The target is a winged helix-turn-helix domain-containing protein from Aureimonas.

Target sequence: MAERAQDKLFLDDKEIAARLGVRAAMFPSIAQVLEKDGFPRRDPLFEDKRYWPACRSYLDRRQGVRQDDDGALPLNPDGKENWS

Starting antibody Fv, numbered sequentially along each chain: VH: QVQLVESGGGVVRPGRSLRLSCAASGFTFSKSVMNWVRQAPGKGLEWVAYITSDGKEKYYRDSVKGRFTISRDDSKNTLYLQMNSLRTEDTAVYYCARDEDFILPNGFIIEAIAVWGLGTTVTVSS VL: DIVMTQSPLSLSVTPGEPASISCRSSQSLVNYFGQSAVDWYLQKPGHSPQLLIYLASNRASGVPDRFSGSGSGTEYTLKISRVEAEDVGVYYCMQMLQDRATFGQGTKLEIK

Folding the sequences together gives this model.
Amino acid sequence: MAERAQDKLFLDDKEIAARLGVRAAMFPSIAQVLEKDGFPRRDPLFEDKRYWPACRSYLDRRQGVRQDDDGALPLNPDGKENWS
Amino acid sequence: QVQLVESGGGVVRPGRSLRLSCAASGFTFSKSVMNWVRQAPGKGLEWVAYITSDGKEKYYRDSVKGRFTISRDDSKNTLYLQMNSLRTEDTAVYYCARDEDFILPNGFIIEAIAVWGLGTTVTVSS
Amino acid sequence: DIVMTQSPLSLSVTPGEPASISCRSSQSLVNYFGQSAVDWYLQKPGHSPQLLIYLASNRASGVPDRFSGSGSGTEYTLKISRVEAEDVGVYYCMQMLQDRATFGQGTKLEIK
């Protein structure tokens, strides 16, 4: 009957900040930095929320790529990721 | 020249109300996260509340939630604490405190409570 | 709420000697980005508190380099490499991991 928060696909920045263990006031500056690196942007069609599975995927890659940089190559899909 | 000057403290009986004010100068008040922190006589520091720079989010310690309201008036550069249903355990010096921004090497901006006023004394007794 | 427990609650130090104050939290204070959301304050006698260290290890502006902070997880330490007379007062750790801060009980530092 009731929708649980962990089932939501789109989260606002306050909800994302809580999952990252950071203050809501701190997250806008974090988001600006991460967005330049491909962190999913807010989507106007979904109340300026972010698609959380993509956010989670980005965050998982960031941790894995930094910790396991021994030859695993990231995918290079057309127009989706930038190697810079 | 950053200054925070608290006022509105006094002696009141339990169950009564007080409104504290904090006059701010020397910085852009409307862009600052502001806090109230208190210290009971002979005791340690205790955080009370903070309000975001845009005033949209307010956070309180559990023991004051529902009784105290933090607010701000950016046109007057003033922070407020409305204290209702006062109890003897609310007796303390109340400090107004401002977060400062610190830019980390990775470009993140973090905030920490860095500028404190001199405090105003609230005494709740029979 | 996250409990912050300081140790010792009081210490006396001979001028010129080191001092160490620890703070233990009831849960990890490390966020997703690996930052430890712990700040340290000094309240000198008769004065308002002042920020010494933010995010466990960063000195605030104007704080002498004899002050340093370290730690991760649930255990944090403030060290003073050589205590001076002006360092007397009560030291507090504070956590602000999310949106409700808590202070430790304070550690009173005195000169022998």

All structures and effects on binding described here come from computation rather than experiment.

The first step, VL Q98V in CDR-L3, is expected to enhance affinity. The glutamine lies against target G21 and hydrogen-bonds to the backbone of target A18, whereas valine only grazes target V22 and R23. These sparser contacts do not explain the gain. The mutation is carried forward into the parent sequence, the best design so far, against which each new step is compared.

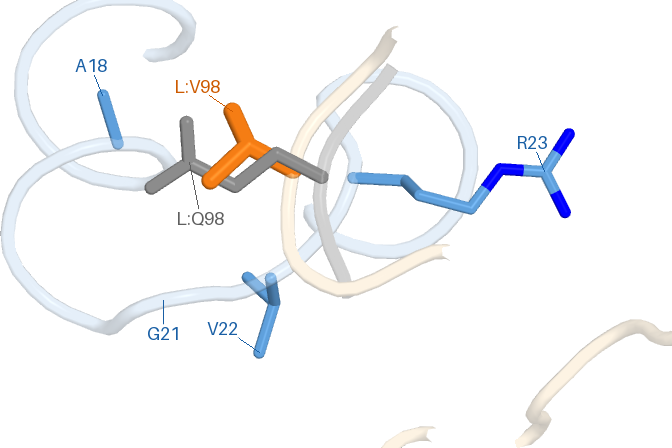
VL Q98V beside target A18, G21, V22 and R23, with the old side chain in gray, the new one in orange and target residues in blue. Each close-up shows one of several predicted models, with close polar atoms joined by dashes; the text follows the consensus of the predictions, so the two can differ.

VH Y50D, in CDR-H2, is expected to reduce affinity sharply. The tyrosine rests against target R23, and with aspartate the complex cannot be modelled reliably. Although a carboxylate could in principle pair with arginine, this short side chain probably cannot replace the ring's reach and broad surface.

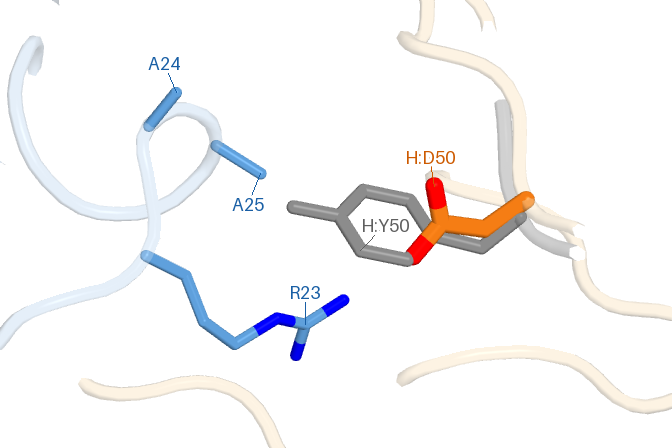
VH Y50D superimposed on the parent pose, with target R23, A24 and A25.

In CDR-H1, VH V33D is predicted to reduce affinity. Valine lightly touches target R23 and A25, and aspartate keeps only the marginal contact with A25. Elsewhere, VH Y50 gains contact with target A25, but a backbone hydrogen bond between VH E111 and target R23 disappears. The added charge forms no salt bridge, so it may lose water without compensation.

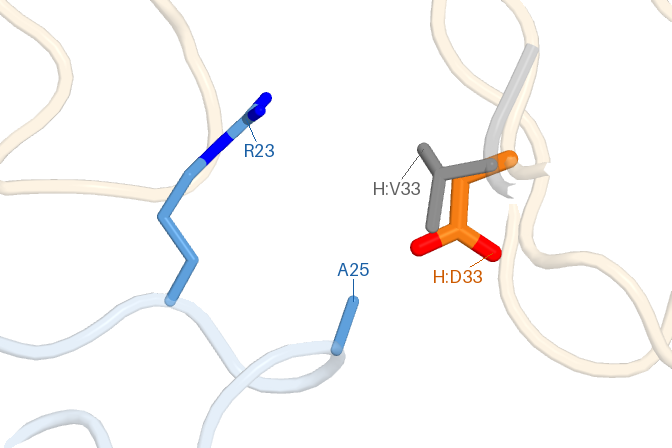
VH V33D with target R23 and A25.

Reduced affinity is also expected from VL Y32F, in CDR-L1. The tyrosine sits against target L20, L59 and Q63. Phenylalanine preserves the packing on L20 and L59 and the main-chain hydrogen bond with L20. Lacking the hydroxyl, it loses the hydrogen bond to the L59 backbone, and the packing and hydrogen bond with Q63 go too. The hydroxyl thus appears to help seat the ring against this target helix.

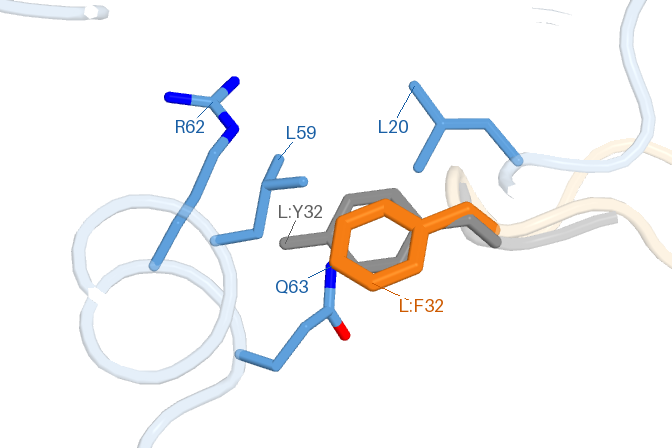
VL Y32F among target L20, L59, R62 and Q63.

The next step, VH D99I in CDR-H3, is expected to reduce affinity greatly. Aspartate forms a salt bridge with target R23, and the isoleucine variant has no dependable predicted pose. A nonpolar side chain cannot balance the arginine's charge, which suggests that this pairing anchors the interface.

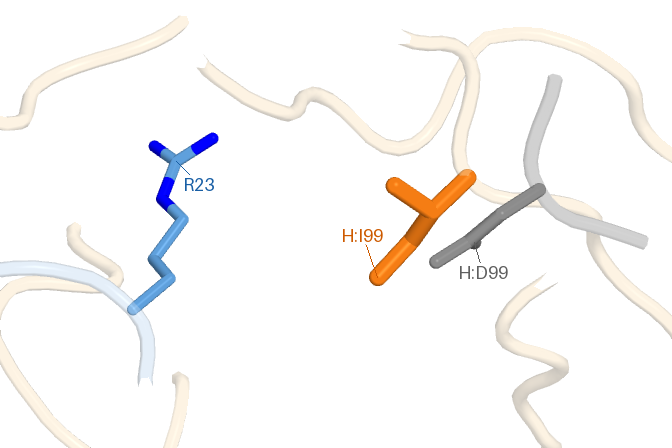
VH D99I next to target R23.

VL Y32L brings a large predicted reduction in affinity. The tyrosine's contacts with target L20, L59 and Q63 give way to an uncertain binding mode. Since leucine fares worse than phenylalanine, hydrophobicity alone seems insufficient, and the flat aromatic shape probably matters.

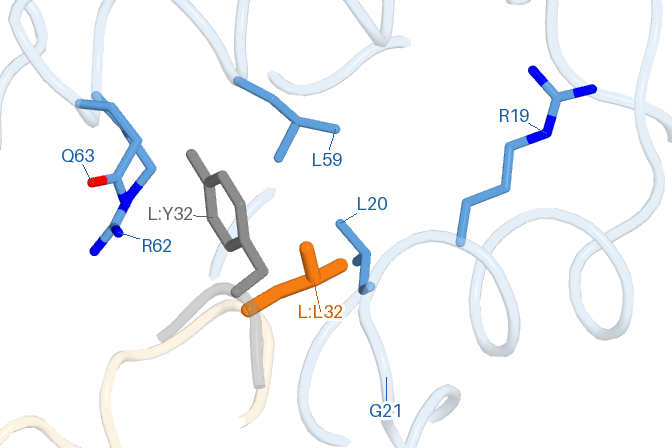
VL Y32L overlaid on the parent pose, near target L20, L59, R62 and Q63.

At the same position, VL Y32Q is expected to reduce affinity markedly. Glutamine could in principle donate a hydrogen bond, as tyrosine does to the backbone of target L59, yet no reliable complex emerges. A polar group without the ring is apparently not enough.

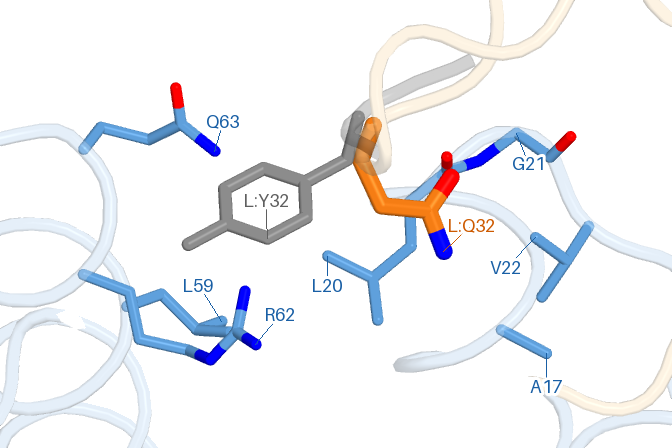
VL Y32Q placed on the parent pose, with target residues including L20, G21, L59 and Q63.

For VH F108Y, in CDR-H3, the prediction is reduced affinity. Phenylalanine lies on a hydrophobic patch formed by target I30, V33 and L34, and tyrosine trades this packing for a hydrogen bond to target R62. VH V33 and Y50 gain contacts with target A25, but backbone hydrogen bonds linking VH I109 to target S29 and VH E111 to target R23 are lost, as is the contact of VL F33 with target L20. The hydroxyl plausibly draws the ring away from a patch better suited to a purely nonpolar group.

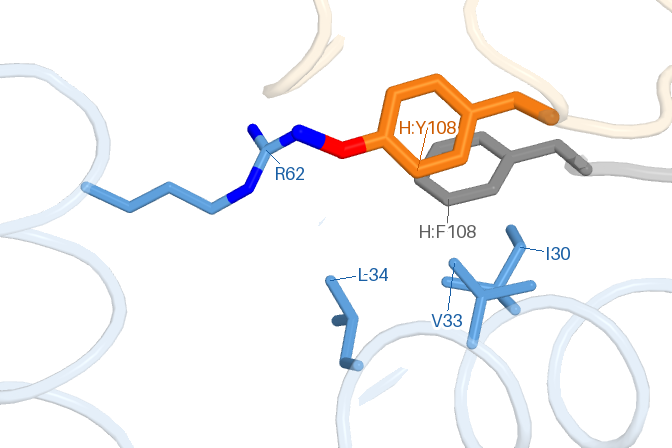
VH F108Y with target I30, V33, L34 and R62.

Back in CDR-L1, VL Y32R is expected to reduce affinity substantially. No pose can be assigned with confidence. A flexible, charged side chain is probably a poor substitute for the ring against target L20 and L59. Every replacement tried here falls short of tyrosine, which stays in the parent sequence.

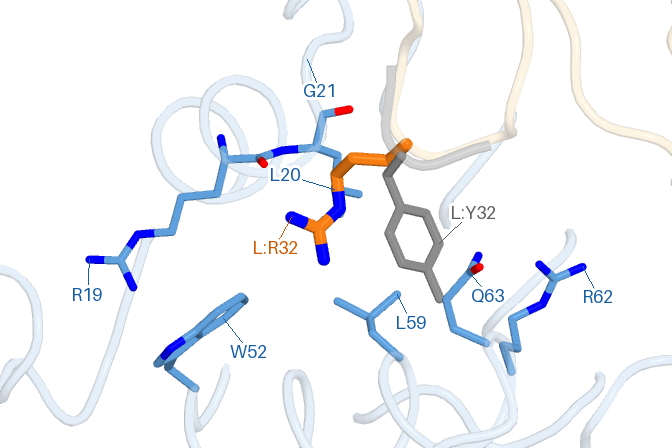
VL Y32R superimposed on the parent pose, near target L20, W52, L59, R62 and Q63.

A large reduction in affinity is predicted for VH N106W, in CDR-H3. Asparagine only brushes target V33, and the much larger tryptophan adds just a glancing contact with target R62. VH V33 and Y59 gain contacts with target A25 and A24, respectively, while the backbone hydrogen bond between VH E111 and target R23 is lost. The bulk may shift the loop, but the contacts do not account for so large an effect.

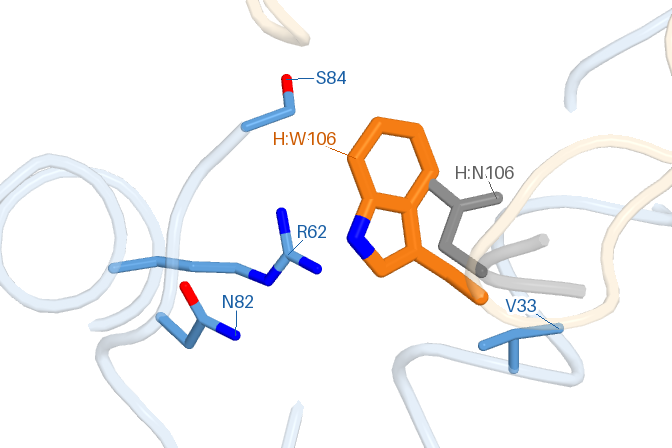
VH N106W with target V33, R62, N82 and S84.

Further along that loop, VH I109Y is expected to reduce affinity strongly. Both residues lie against target S29, but the tyrosine variant lacks the backbone hydrogen bond to it, and VL F33 loses contact with target L20. The β-branched isoleucine may hold the main chain in a shape suited to that hydrogen bond.

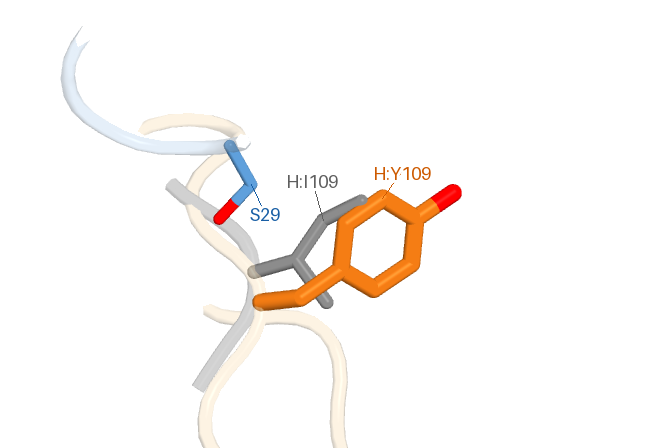
VH I109Y beside target S29.

VL M96Q, in CDR-L3, is expected to enhance affinity. Methionine presses against target R23, whereas glutamine only skims target R23 and M26. Around it, VH Y50, Y59 and E111 gain packing on target A25, A24 and M26, respectively. The backbone hydrogen bond between VH E111 and target R23 is lost, along with the contact of VL N31 with target V22. The benefit may come from VH settling closer to the target helix, although some of these shifts also accompany unfavorable mutations. VL M96Q joins the parent sequence.

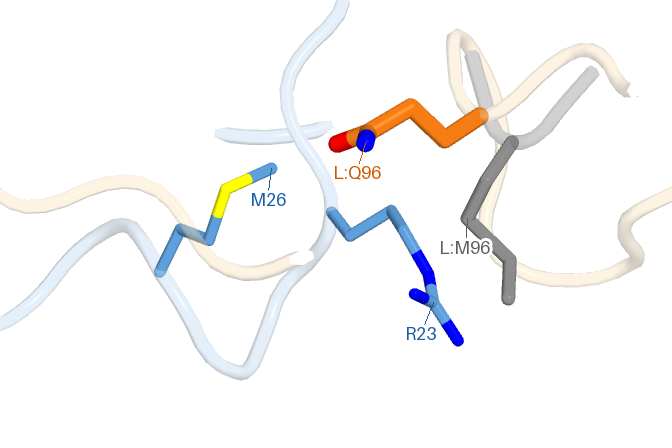
VL M96Q with target R23 and M26.

In CDR-H3, VH E111L is predicted to enhance affinity. Glutamate contacts target M26, while leucine covers both A25 and M26. In addition, VL N31 gains a hydrogen bond to the backbone of target G21, and VL Q96 now rests on target R23. Leucine probably suits the nonpolar alanine and methionine better than a carboxylate does, and the mutation is retained.

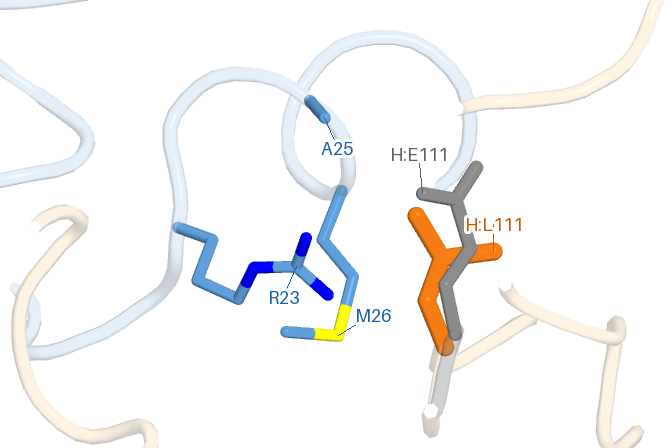
VH E111L near target R23, A25 and M26.

Relative to this updated parent sequence, VH Y50F is expected to reduce affinity. Tyrosine now touches target R23 and A25 and hydrogen-bonds to the A25 backbone. Phenylalanine keeps only the packing on A25, and a new contact between VL D99 and target A24 does not make up the difference. Together with the larger predicted loss for aspartate, this suggests that both ring and hydroxyl contribute.

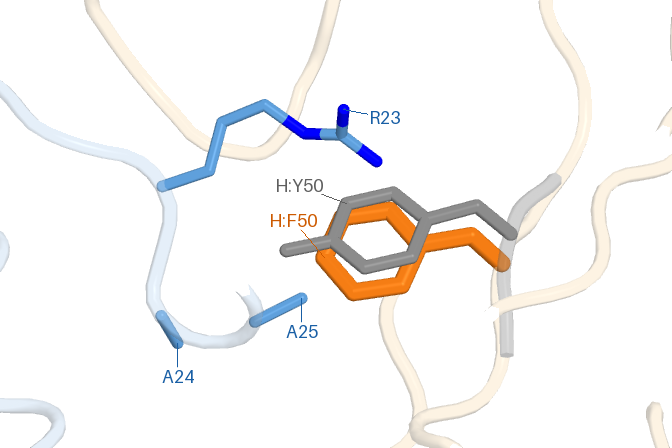
VH Y50F with target R23, A24 and A25.

With VH V33I, affinity is expected to be greatly reduced. Either side chain contacts target A25, but with isoleucine VH Y50 no longer lies against target R23. The extra carbon may crowd that tyrosine, though the visible change is small for such an effect. As aspartate is also unfavorable, the position seems to need a compact nonpolar residue.

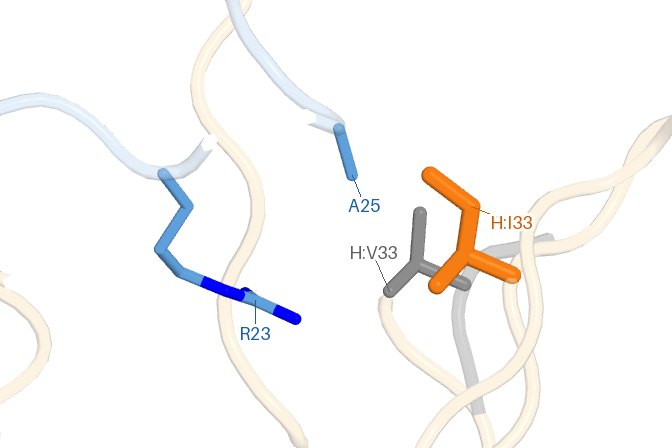
VH V33I beside target R23 and A25.

VH E57D, in CDR-H2, is expected to leave affinity essentially unchanged. Aspartate maintains the salt bridge with target K14 and adds packing against it, while VH I109 loses its packing on target S29. The charge appears to matter more than side-chain length here, and the parent sequence keeps glutamate.

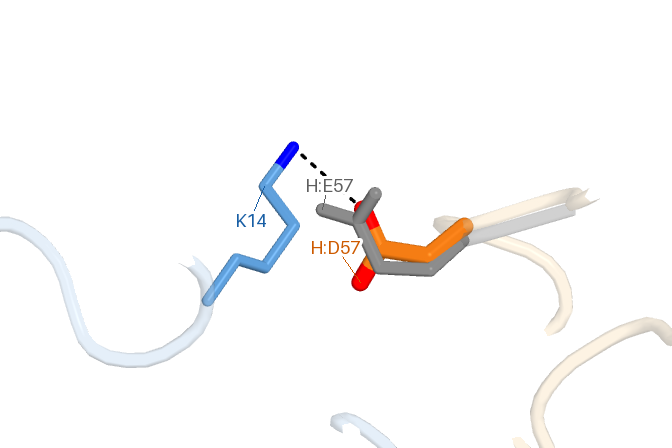
VH E57D next to target K14.

The best design overall combines VL M96Q/Q98V with VH E111L. Its interface is modelled with confidence, and the mutations together are expected to enhance affinity greatly over the starting Fv.

Final sequence: VH: QVQLVESGGGVVRPGRSLRLSCAASGFTFSKSVMNWVRQAPGKGLEWVAYITSDGKEKYYRDSVKGRFTISRDDSKNTLYLQMNSLRTEDTAVYYCARDEDFILPNGFIILAIAVWGLGTTVTVSS VL: DIVMTQSPLSLSVTPGEPASISCRSSQSLVNYFGQSAVDWYLQKPGHSPQLLIYLASNRASGVPDRFSGSGSGTEYTLKISRVEAEDVGVYYCMQQLVDRATFGQGTKLEIK

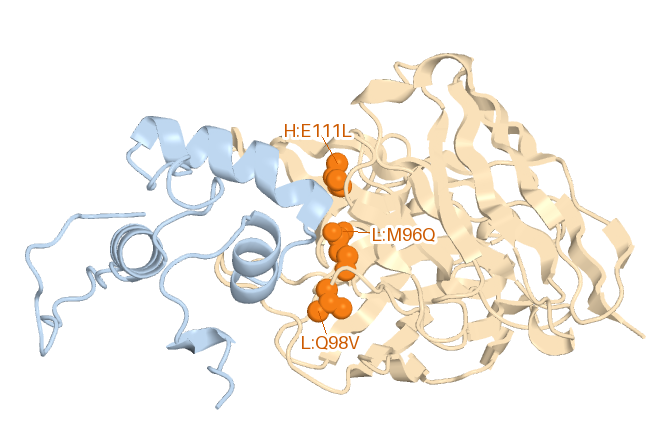
The whole final complex, with the target in pale blue, the binder in pale orange and side chains that differ from the start as orange spheres.

For this target, the predictions favor aromatic packing supported by specific polar partners. Tyrosine is preferred at VL 32 and VH 50, where the rings pack and the hydroxyls reach the backbone of target L59 and A25, respectively. The hydrophobic patch at target I30, V33 and L34 suits phenylalanine at VH 108, with VL F33 covering part of the same surface. Target R23 calls for aspartate at VH 99, while target K14 accepts either acidic residue at VH 57. Along the target helix from A25 to S29, aliphatic side chains do best: valine at VH 33, isoleucine at VH 109 and leucine at VH 111. In CDR-L3, glutamine at VL 96 and valine at VL 98 are favored, for less evident reasons.

The predictions argue against removing the ring or hydroxyl of either key tyrosine, breaking the salt bridge to target R23, adding a hydroxyl at VH 108, placing an acidic residue at VH 33 or 111, and adding bulk at VH 33, 106 or 109.